# Designing a minibinder for a Streptomyces SnoaL-like domain-containing protein

Target sequence: MNTDPRRPGALTRQAVDELIDRALAALAPWNEPDALLRLLSRRGLVVHLPHRDLRGPGAVRAWAHEFVRTRELRCRPIGAPEITLTSPLHAGVLLDVGWAVTPRGGRAPEAERHARVELSLVLDGDRPVIRTCAVHPVTKPRAVEDAAPGAGEKPTTHTSL

Starting minibinder: MSKDYKELIKELEKRFEGFVKKKIERVKEYKKTKNDKEAKDELQNLKYEAEDLLKYYEERIKE

Structure prediction before any mutation:
Amino acid sequence: MNTDPRRPGALTRQAVDELIDRALAALAPWNEPDALLRLLSRRGLVVHLPHRDLRGPGAVRAWAHEFVRTRELRCRPIGAPEITLTSPLHAGVLLDVGWAVTPRGGRAPEAERHARVELSLVLDGDRPVIRTCAVHPVTKPRAVEDAAPGAGEKPTTHTSL
Amino acid sequence: MSKDYKELIKELEKRFEGFVKKKIERVKEYKKTKNDKEAKDELQNLKYEAEDLLKYYEERIKE
């Protein structure tokens, strides 16, 4: 194993990319709770979900096992992650995802929803892991009613010519 | 490590200051938008990240 416990390496962009890819692969679809749990930090672990917070490995593990037992999550990236190496040991990641939940025994998946995910990553020894994760549903994206004038005719507002 | 202690101290000062500034700005942004839970967790994350960095640089000074 490691014979030099006092010489940590530094987190690289490649290692961050690989961790993100492993996390996304574990969620496409998520059928094995341990596939994701193995990527998580033990110290300082926080997951902010839209309707609950999970703090610490025990809470996250319990939630993951129950979730996977009763539901299937499919998660796909939207665009590329934004990665910032904030120190030799840490990175921040901003990633947009589409996610869809299917209850087990259900007939159809729920509609896919868009979320913005913020990750805090740390190099733990020589293992990159996720320390924090916050999931922010994207409920009002942009004013798309928008930019390009066009055919979309509301009666009063754009008849002024 | 081929750097002397003066180079390591300078690197620590620069990276630690930048790191702390970014985290403080994130906390301020979360507080401004009423995301108090995220602000609290960012502060805890800052504590752990600072501890990780101090240990990292302490080991490099010994080299």
């Amino acid at each position: 194993m490691n014979t030099d416990p006092r010489r940590p390496g530094a987190l690289t962009r490649q290692a961050v990319d690989e961790l993100i890819d492993r996390a996304l692969a574990a969620l496409a679809p998520w059928n094995e709770p341990d596939a994701l749990l193995r990527l998580l930090s033990r110290r300082g672990l926080v997951v902010h979900l839209p309707h609950r917070d999970l703090r610490g490995p025990g809470a996250v593990r319990a939630w993951a096992h129950e979730f996977v037992r009763t539901r299937e999550l499919r998660c796909r990236p939207i665009g590329a992650p934004e990665i910032t190496l904030t120190s030799p040991l840490h990175a921040g990641v901003l990633l947009d995802v589409g996610w869809a939940v299917t209850p087990r025994g259900g007939r159809a998946p729920e509609a896919e929803r868009h979320a913005r995910v913020e990750l805090s990553l740390v190099l733990d020894g020589d293992r990159p892991v996720i320390r924090t994760c916050a999931v922010h549903p994207v409920t009002k994206p942009r004013a798309v009613e928008d930019a390009a004038p066009g055919a979309g005719e509301k009666p009063t507002t754009h008849t002024s010519l | 490590m081929s750097k002397d202690y003066k180079e390591l101290i300078k690197e620590l000062e620069k990276r630690f200051e930048g790191f702390v500034k970014k985290k403080i700005e994130r906390v301020k942004e979360y507080k401004k938008t009423k995301n108090d839970k995220e602000a609290k967790d960012e502060l805890q994350n800052l504590k752990y990240e600072a501890e990780d960095l101090l240990k990292y640089y302490e080991e490099r000074i010994k080299e």

Every structure and every effect of a replacement described here is computed, not measured.

## Candidate 1

Problem: What do R26K in the binder's first helix and K37V in its second do?

Solution: They bring a predicted gain and form the new baseline. K26 keeps the salt bridge to target E118. V37 grazes target H48, D53 and R55, where lysine had no steady contact. Removing a positive charge near R55 may help.

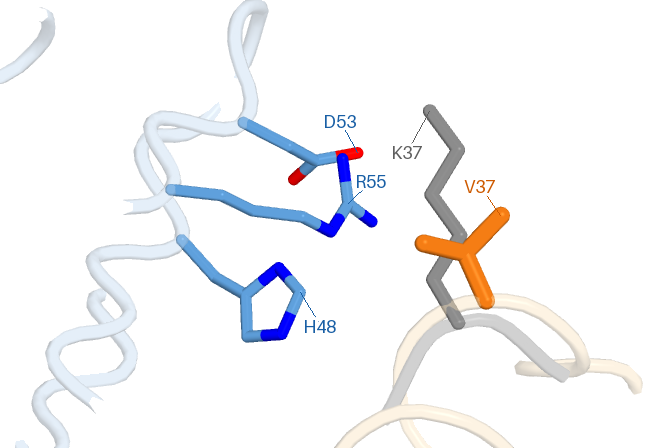
K37V beside target H48, D53 and R55, with the old side chain gray, the new orange and target residues blue. Only one of the repeated predictions is pictured each time, with dashes for its possible hydrogen bonds; the discussion ignores those that don't recur across predictions.

## Candidate 2

Problem: How does the baseline respond to K3E, V37Q, D52Y and Y57A?

Solution: Predicted affinity falls sharply, and the baseline stands. No reliable binding arrangement emerges. D52Y is a suspect, since tyrosine cannot replace aspartate's salt bridges to target R43 and R131.

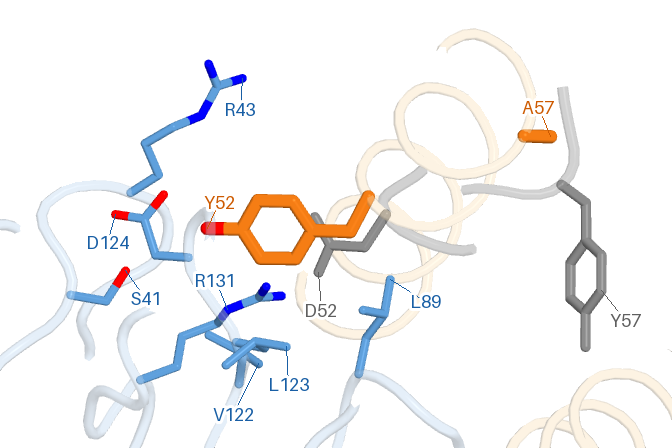
D52Y and Y57A near target R43, L89 and R131.

## Candidate 3

Problem: What follows from K34Y, in the binder's loop, with D41Q?

Solution: The pair is predicted to be harmful and is dropped. Position 34 stays off the target. Neutral Q41 trades a salt bridge with target R55 for a hydrogen bond and leaves target H48. The binder shifts, losing its bridge to target E118.

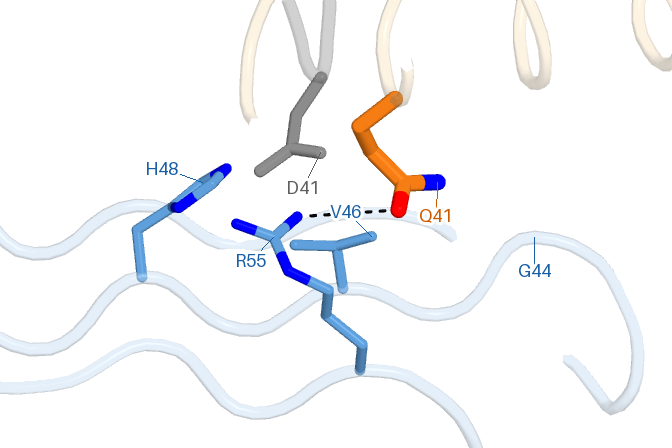
D41Q among target V46, H48 and R55.

## Candidate 4

Problem: What happens with K23Q, K26R, V37K and Y48K?

Solution: This is a large predicted loss, so none is kept. The binder's placement becomes uncertain. Besides undoing candidate 1, the set swaps a ring lying against target R43, G44 and R131 for a positive charge those arginines could repel.

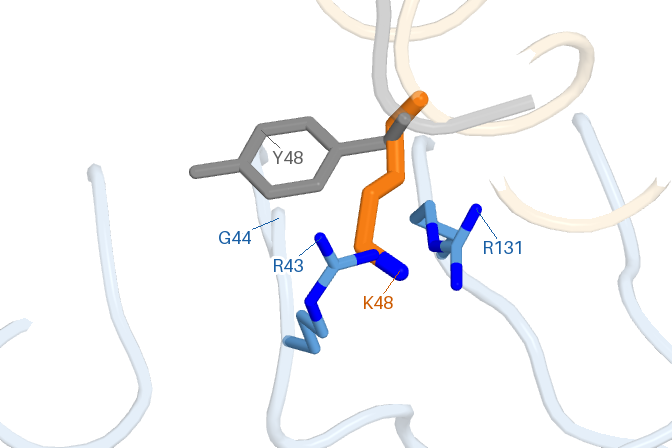
Y48K, overlaid on the baseline's pose, near target R43, G44 and R131.

## Candidate 5

Problem: How do F19M, E49A, Y56L and R60S fare?

Solution: They are predicted to weaken binding greatly and are discarded. The model finds no convincing fit. The old side chains lay by target H90, P88, L89 and R7, so several small losses may add up.

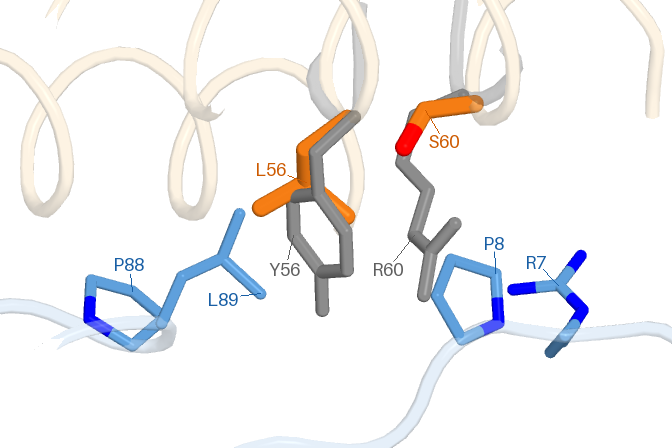
Y56L and R60S near target R7, P8, P88 and L89.

## Candidate 6

Problem: What comes of D41E, Y48M, E49R and E63T?

Solution: The set is computed to be unfavorable, leaving the baseline unchanged. E41 keeps the bridge to target R55 but leaves H48, while M48 retains tyrosine's partners. R49 hydrogen-bonds to target T86, but the binder shifts, perhaps because this places a positive charge near target R131.

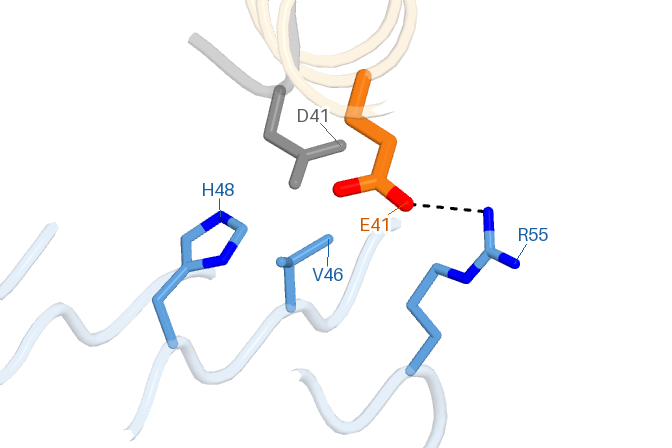
D41E beside target V46, H48 and R55.

## Candidate 7

Problem: What is the effect of F19W, E38I and L53N?

Solution: They are predicted to be harmless, though not carried forward. W19 brushes target T86, and I38 still rests on target H48. N53 replaces leucine's packing against target S87 with a hydrogen bond, apparently an even trade.

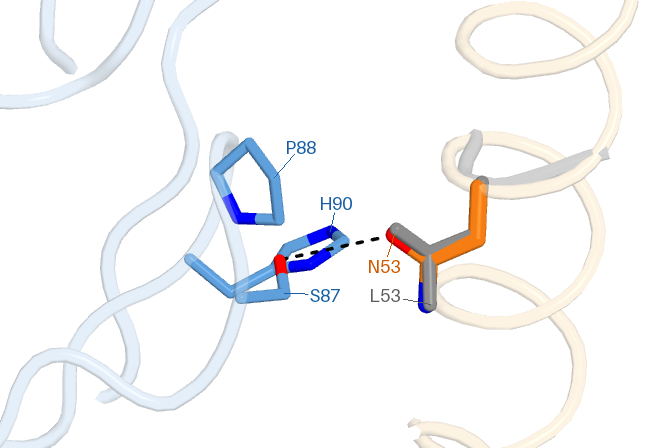
L53N near target S87, P88 and H90.

## Candidate 8

Problem: Where do V37E, D41M and R60M lead?

Solution: Predicted affinity barely moves, and the baseline stays. M41 gives up the salt bridge to target R55 and packs against target V46 and T132. E37 takes over that bridge, possibly compensating, though it sits near the target's negative D53.

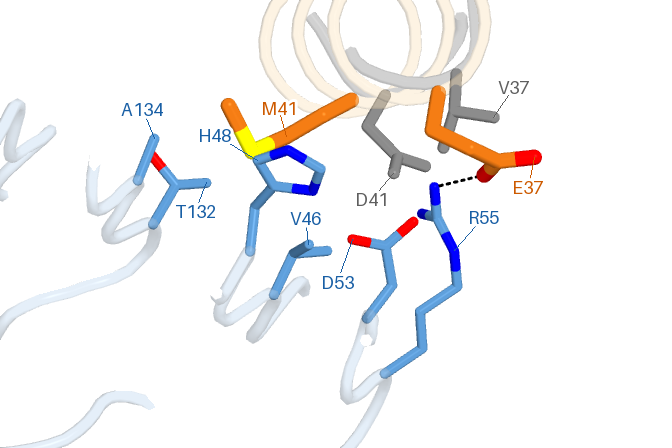
D41M and V37E among target V46, D53, R55 and T132.

## Candidate 9

Problem: What results from K3Y, Y48W, L53M and R60M?

Solution: A predicted loss rules them out. W48 keeps tyrosine's partners, M53 spreads across target S87 through H90, and M60 leaves target R7. These contacts do not explain the loss.

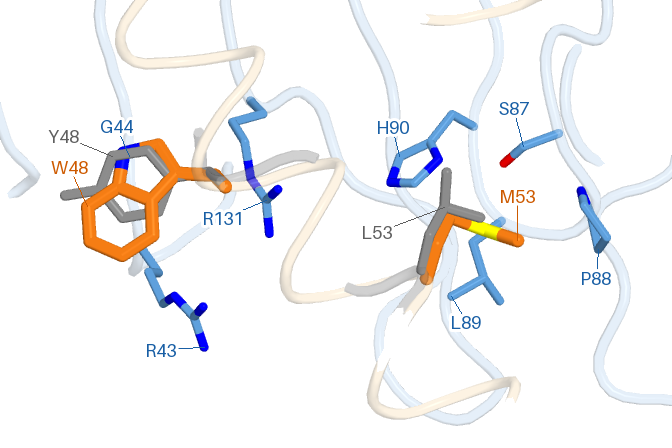
L53M and Y48W near target S87 to H90, R43 and R131.

## Candidate 10

Problem: How do K26R, D41E and E63Q compare with the baseline?

Solution: They are predicted to weaken binding and are set aside. The bridges to target E118 and R55 survive, but the longer E41 approaches the like charge of target D53. Binder N45 and Y48 also lose target T132 and R131, respectively.

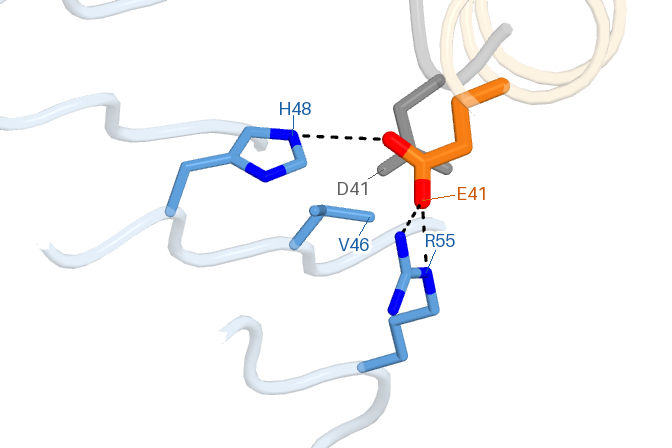
D41E near target V46, H48 and R55.

## Candidate 11

Problem: What do K10A, R15T, E49D and E51K do together?

Solution: Predicted affinity rises, making this the baseline. T15 packs against target S87 and P88, where arginine had no steady hold. The shorter D49 adds a hydrogen bond to target H90 and a salt bridge to R131. These may outweigh position 51's lost bridge to target R43. A10 stays clear of the target.

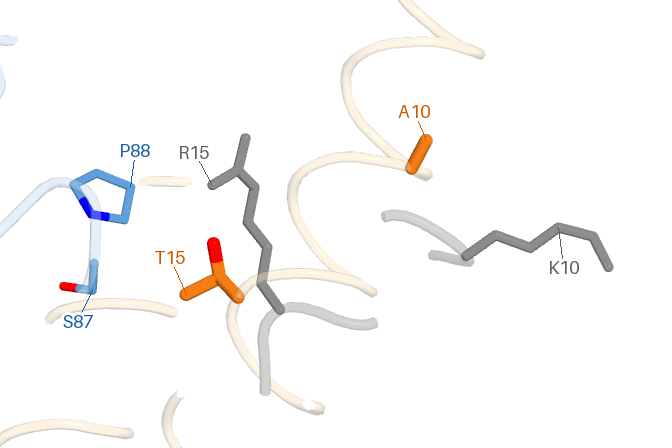
R15T and K10A, with target S87 and P88.

## Candidate 12

Problem: What happens with F19I, L53H and E63D?

Solution: The set is computed to be strongly unfavorable and is dropped. Phenylalanine covered target T86, S87 and H90, whereas I19 only grazes S87. H53 gains a hydrogen bond to S87, but binder D49 loses its own to H90. The missing ring may matter.

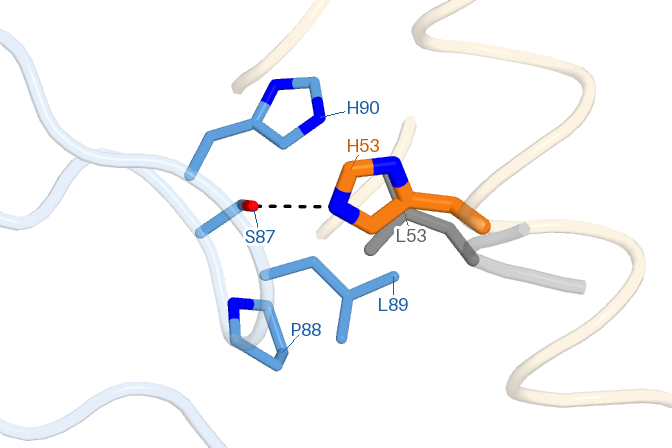
L53H against target S87, L89 and H90.

## Candidate 13

Problem: How do T15I, D41E and N45D perform?

Solution: Predicted affinity falls, so the baseline holds. I15 keeps threonine's partners, while E41 bridges to target R55 with less packing. D45 loses asparagine's hydrogen bonds to target R131 and the G44 backbone; aspartate lacks the amide that can donate to a backbone carbonyl.

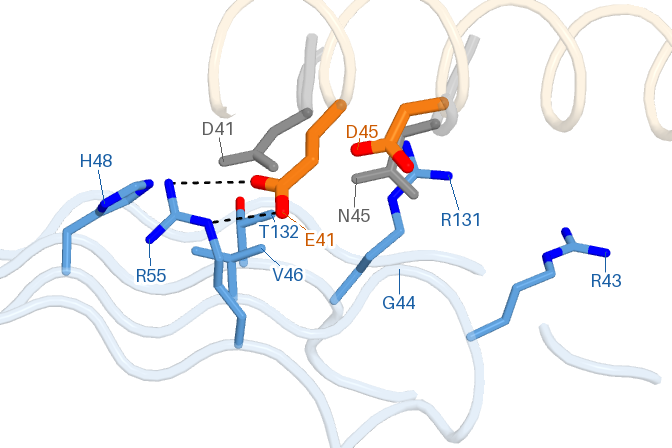
N45D and D41E near target G44, R55 and R131.

## Candidate 14

Problem: What changes with E38S, D41E, Y57W and R60D?

Solution: The predicted effect is neutral, and none is adopted. S38 removes a negative charge near target D53, W57 rests on target P88, and D60 trades target P8 for a bridge to R7. These might offset E41's lost packing on target V46.

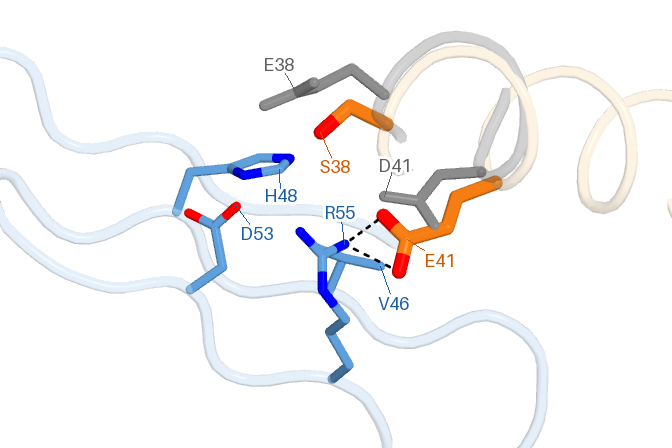
D41E and E38S beside target V46, H48, D53 and R55.

## Candidate 15

Problem: What do Y56S and R60Q do at the end of the second helix?

Solution: They are predicted to be harmless, and the baseline remains. S56 loses most packing on target P88 and L89, and Q60 releases P8. The binder shifts and its Y30 hydrogen-bonds to target E118, perhaps making up the difference.

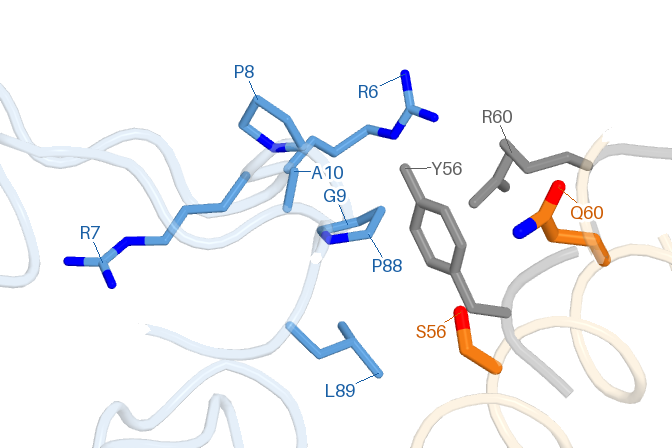
Y56S and R60Q near target P8, P88 and L89.

## Candidate 16

Problem: What follows from T15M and D52E?

Solution: The pair is predicted to be very harmful and is rejected. M15 keeps the same partners. The longer E52 abandons target R43 for H90 and R131, while binder N45 loses its hydrogen bonds to target G44 and R131. Side-chain length may matter as much as charge.

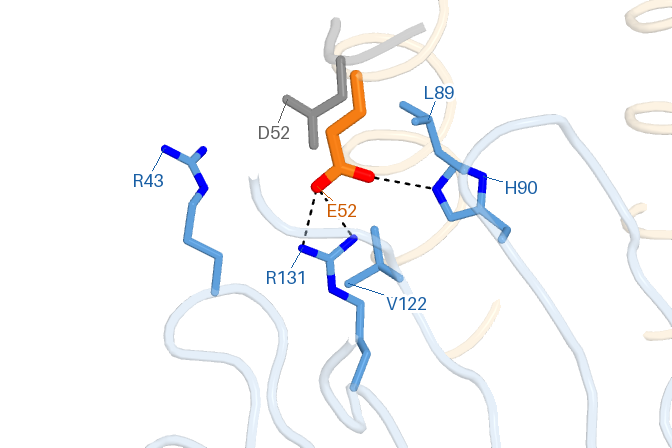
D52E among target R43, H90 and R131.

## Candidate 17

Problem: How do L12M, F19Y and D41Q fare?

Solution: They are predicted to strengthen binding and become the baseline. M12 makes no steady contact, Y19 keeps a ring against target T86, S87 and H90, and Q41 retains target V46 without the R55 bridge. The contacts offer no clear explanation. D41Q also appears in candidate 3's predicted loss, so its companions or background probably matter.

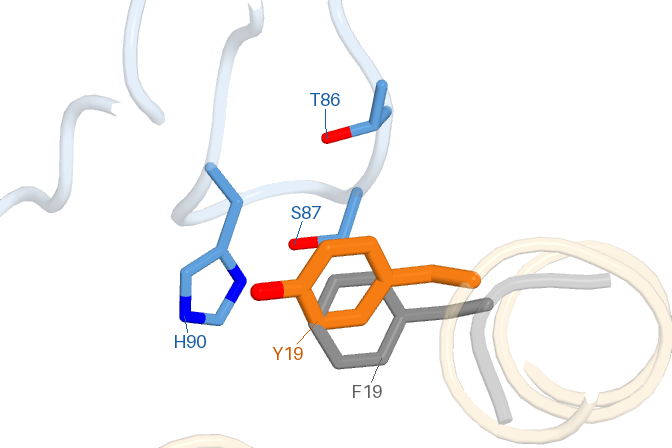
F19Y against target T86, S87 and H90.

## Candidate 18

Problem: What is the effect of E29R, E38Y and K40D?

Solution: The set is computed to be favorable and becomes the baseline. R29 forms a new salt bridge with target E118. Glutamate 38 bridged to target R55 but sat near D53; tyrosine instead lies across target V46, H48 and T132 through A134, hydrogen-bonding to T132. Covering this strand surface plausibly helps. D40 just brushes target R55.

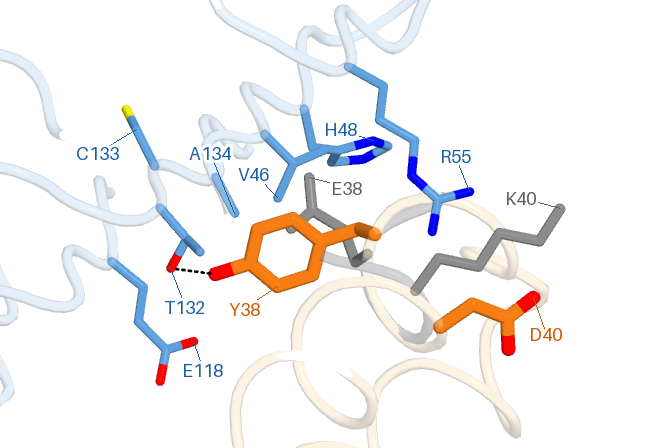
E38Y and K40D near target V46, H48, R55 and T132, with the old binder overlaid on the new pose.

## Candidate 19

Problem: What comes of K22I and N35S?

Solution: Predicted affinity is essentially unchanged, so neither is kept. I22 still touches target T86. In the binder's loop, S35 packs less but preserves the hydrogen bond to target H48, which may suffice.

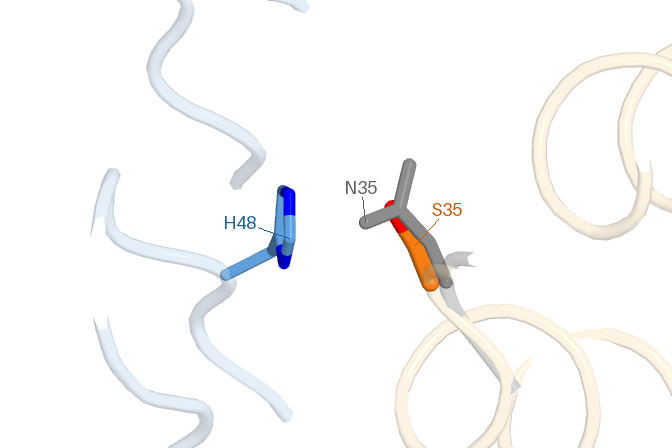
N35S beside target H48.

## What the predictions favor

Candidate 18 is the best overall, carrying the replacements from candidates 1, 11, 17 and 18. It has a confidently modelled interface and a large predicted gain over the start.

Final minibinder: MSKDYKELIAEMEKTFEGYVKKKIEKVKRYKKTKNDVYADQELQNLKYDAKDLLKYYEERIKE

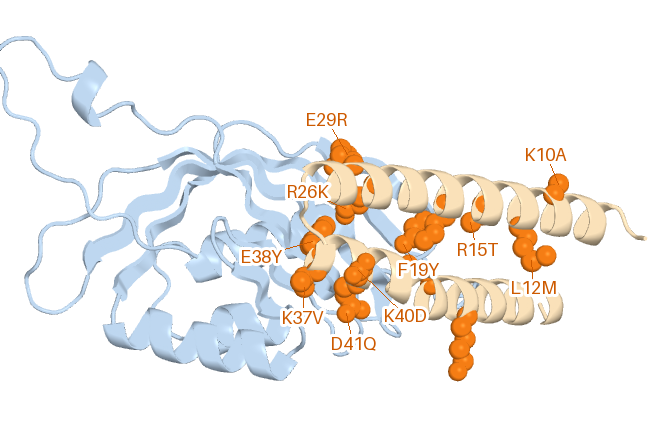
The final complex, with the target pale blue, the binder pale orange and side chains differing from the start as orange spheres.

Because replacements come in groups, preferences at individual positions are inferences. The predictions favor aromatic rings at binder position 19, against target T86 and H90, and at 38, across the strands bearing target V46, H48 and T132. Tyrosine also seems best at 48, against target R43. Binder T15 and L53 fit the target's S87 to H90 stretch.

Among polar contacts, the predictions favor short acids at binder 49 and 52, facing target R131 and R43, and positive side chains at 26 and 29, facing target E118 alongside binder Y30. Binder N45 supplies an amide for the target's G44 backbone, while position 41 can meet target R55 without a charge.

The changes to avoid are those that accompany predicted losses: enlarging D52, replacing Y48, removing the ring at 19, or losing the acid at 49 or the amide at 45. Glutamate at 41 never accompanies a predicted gain.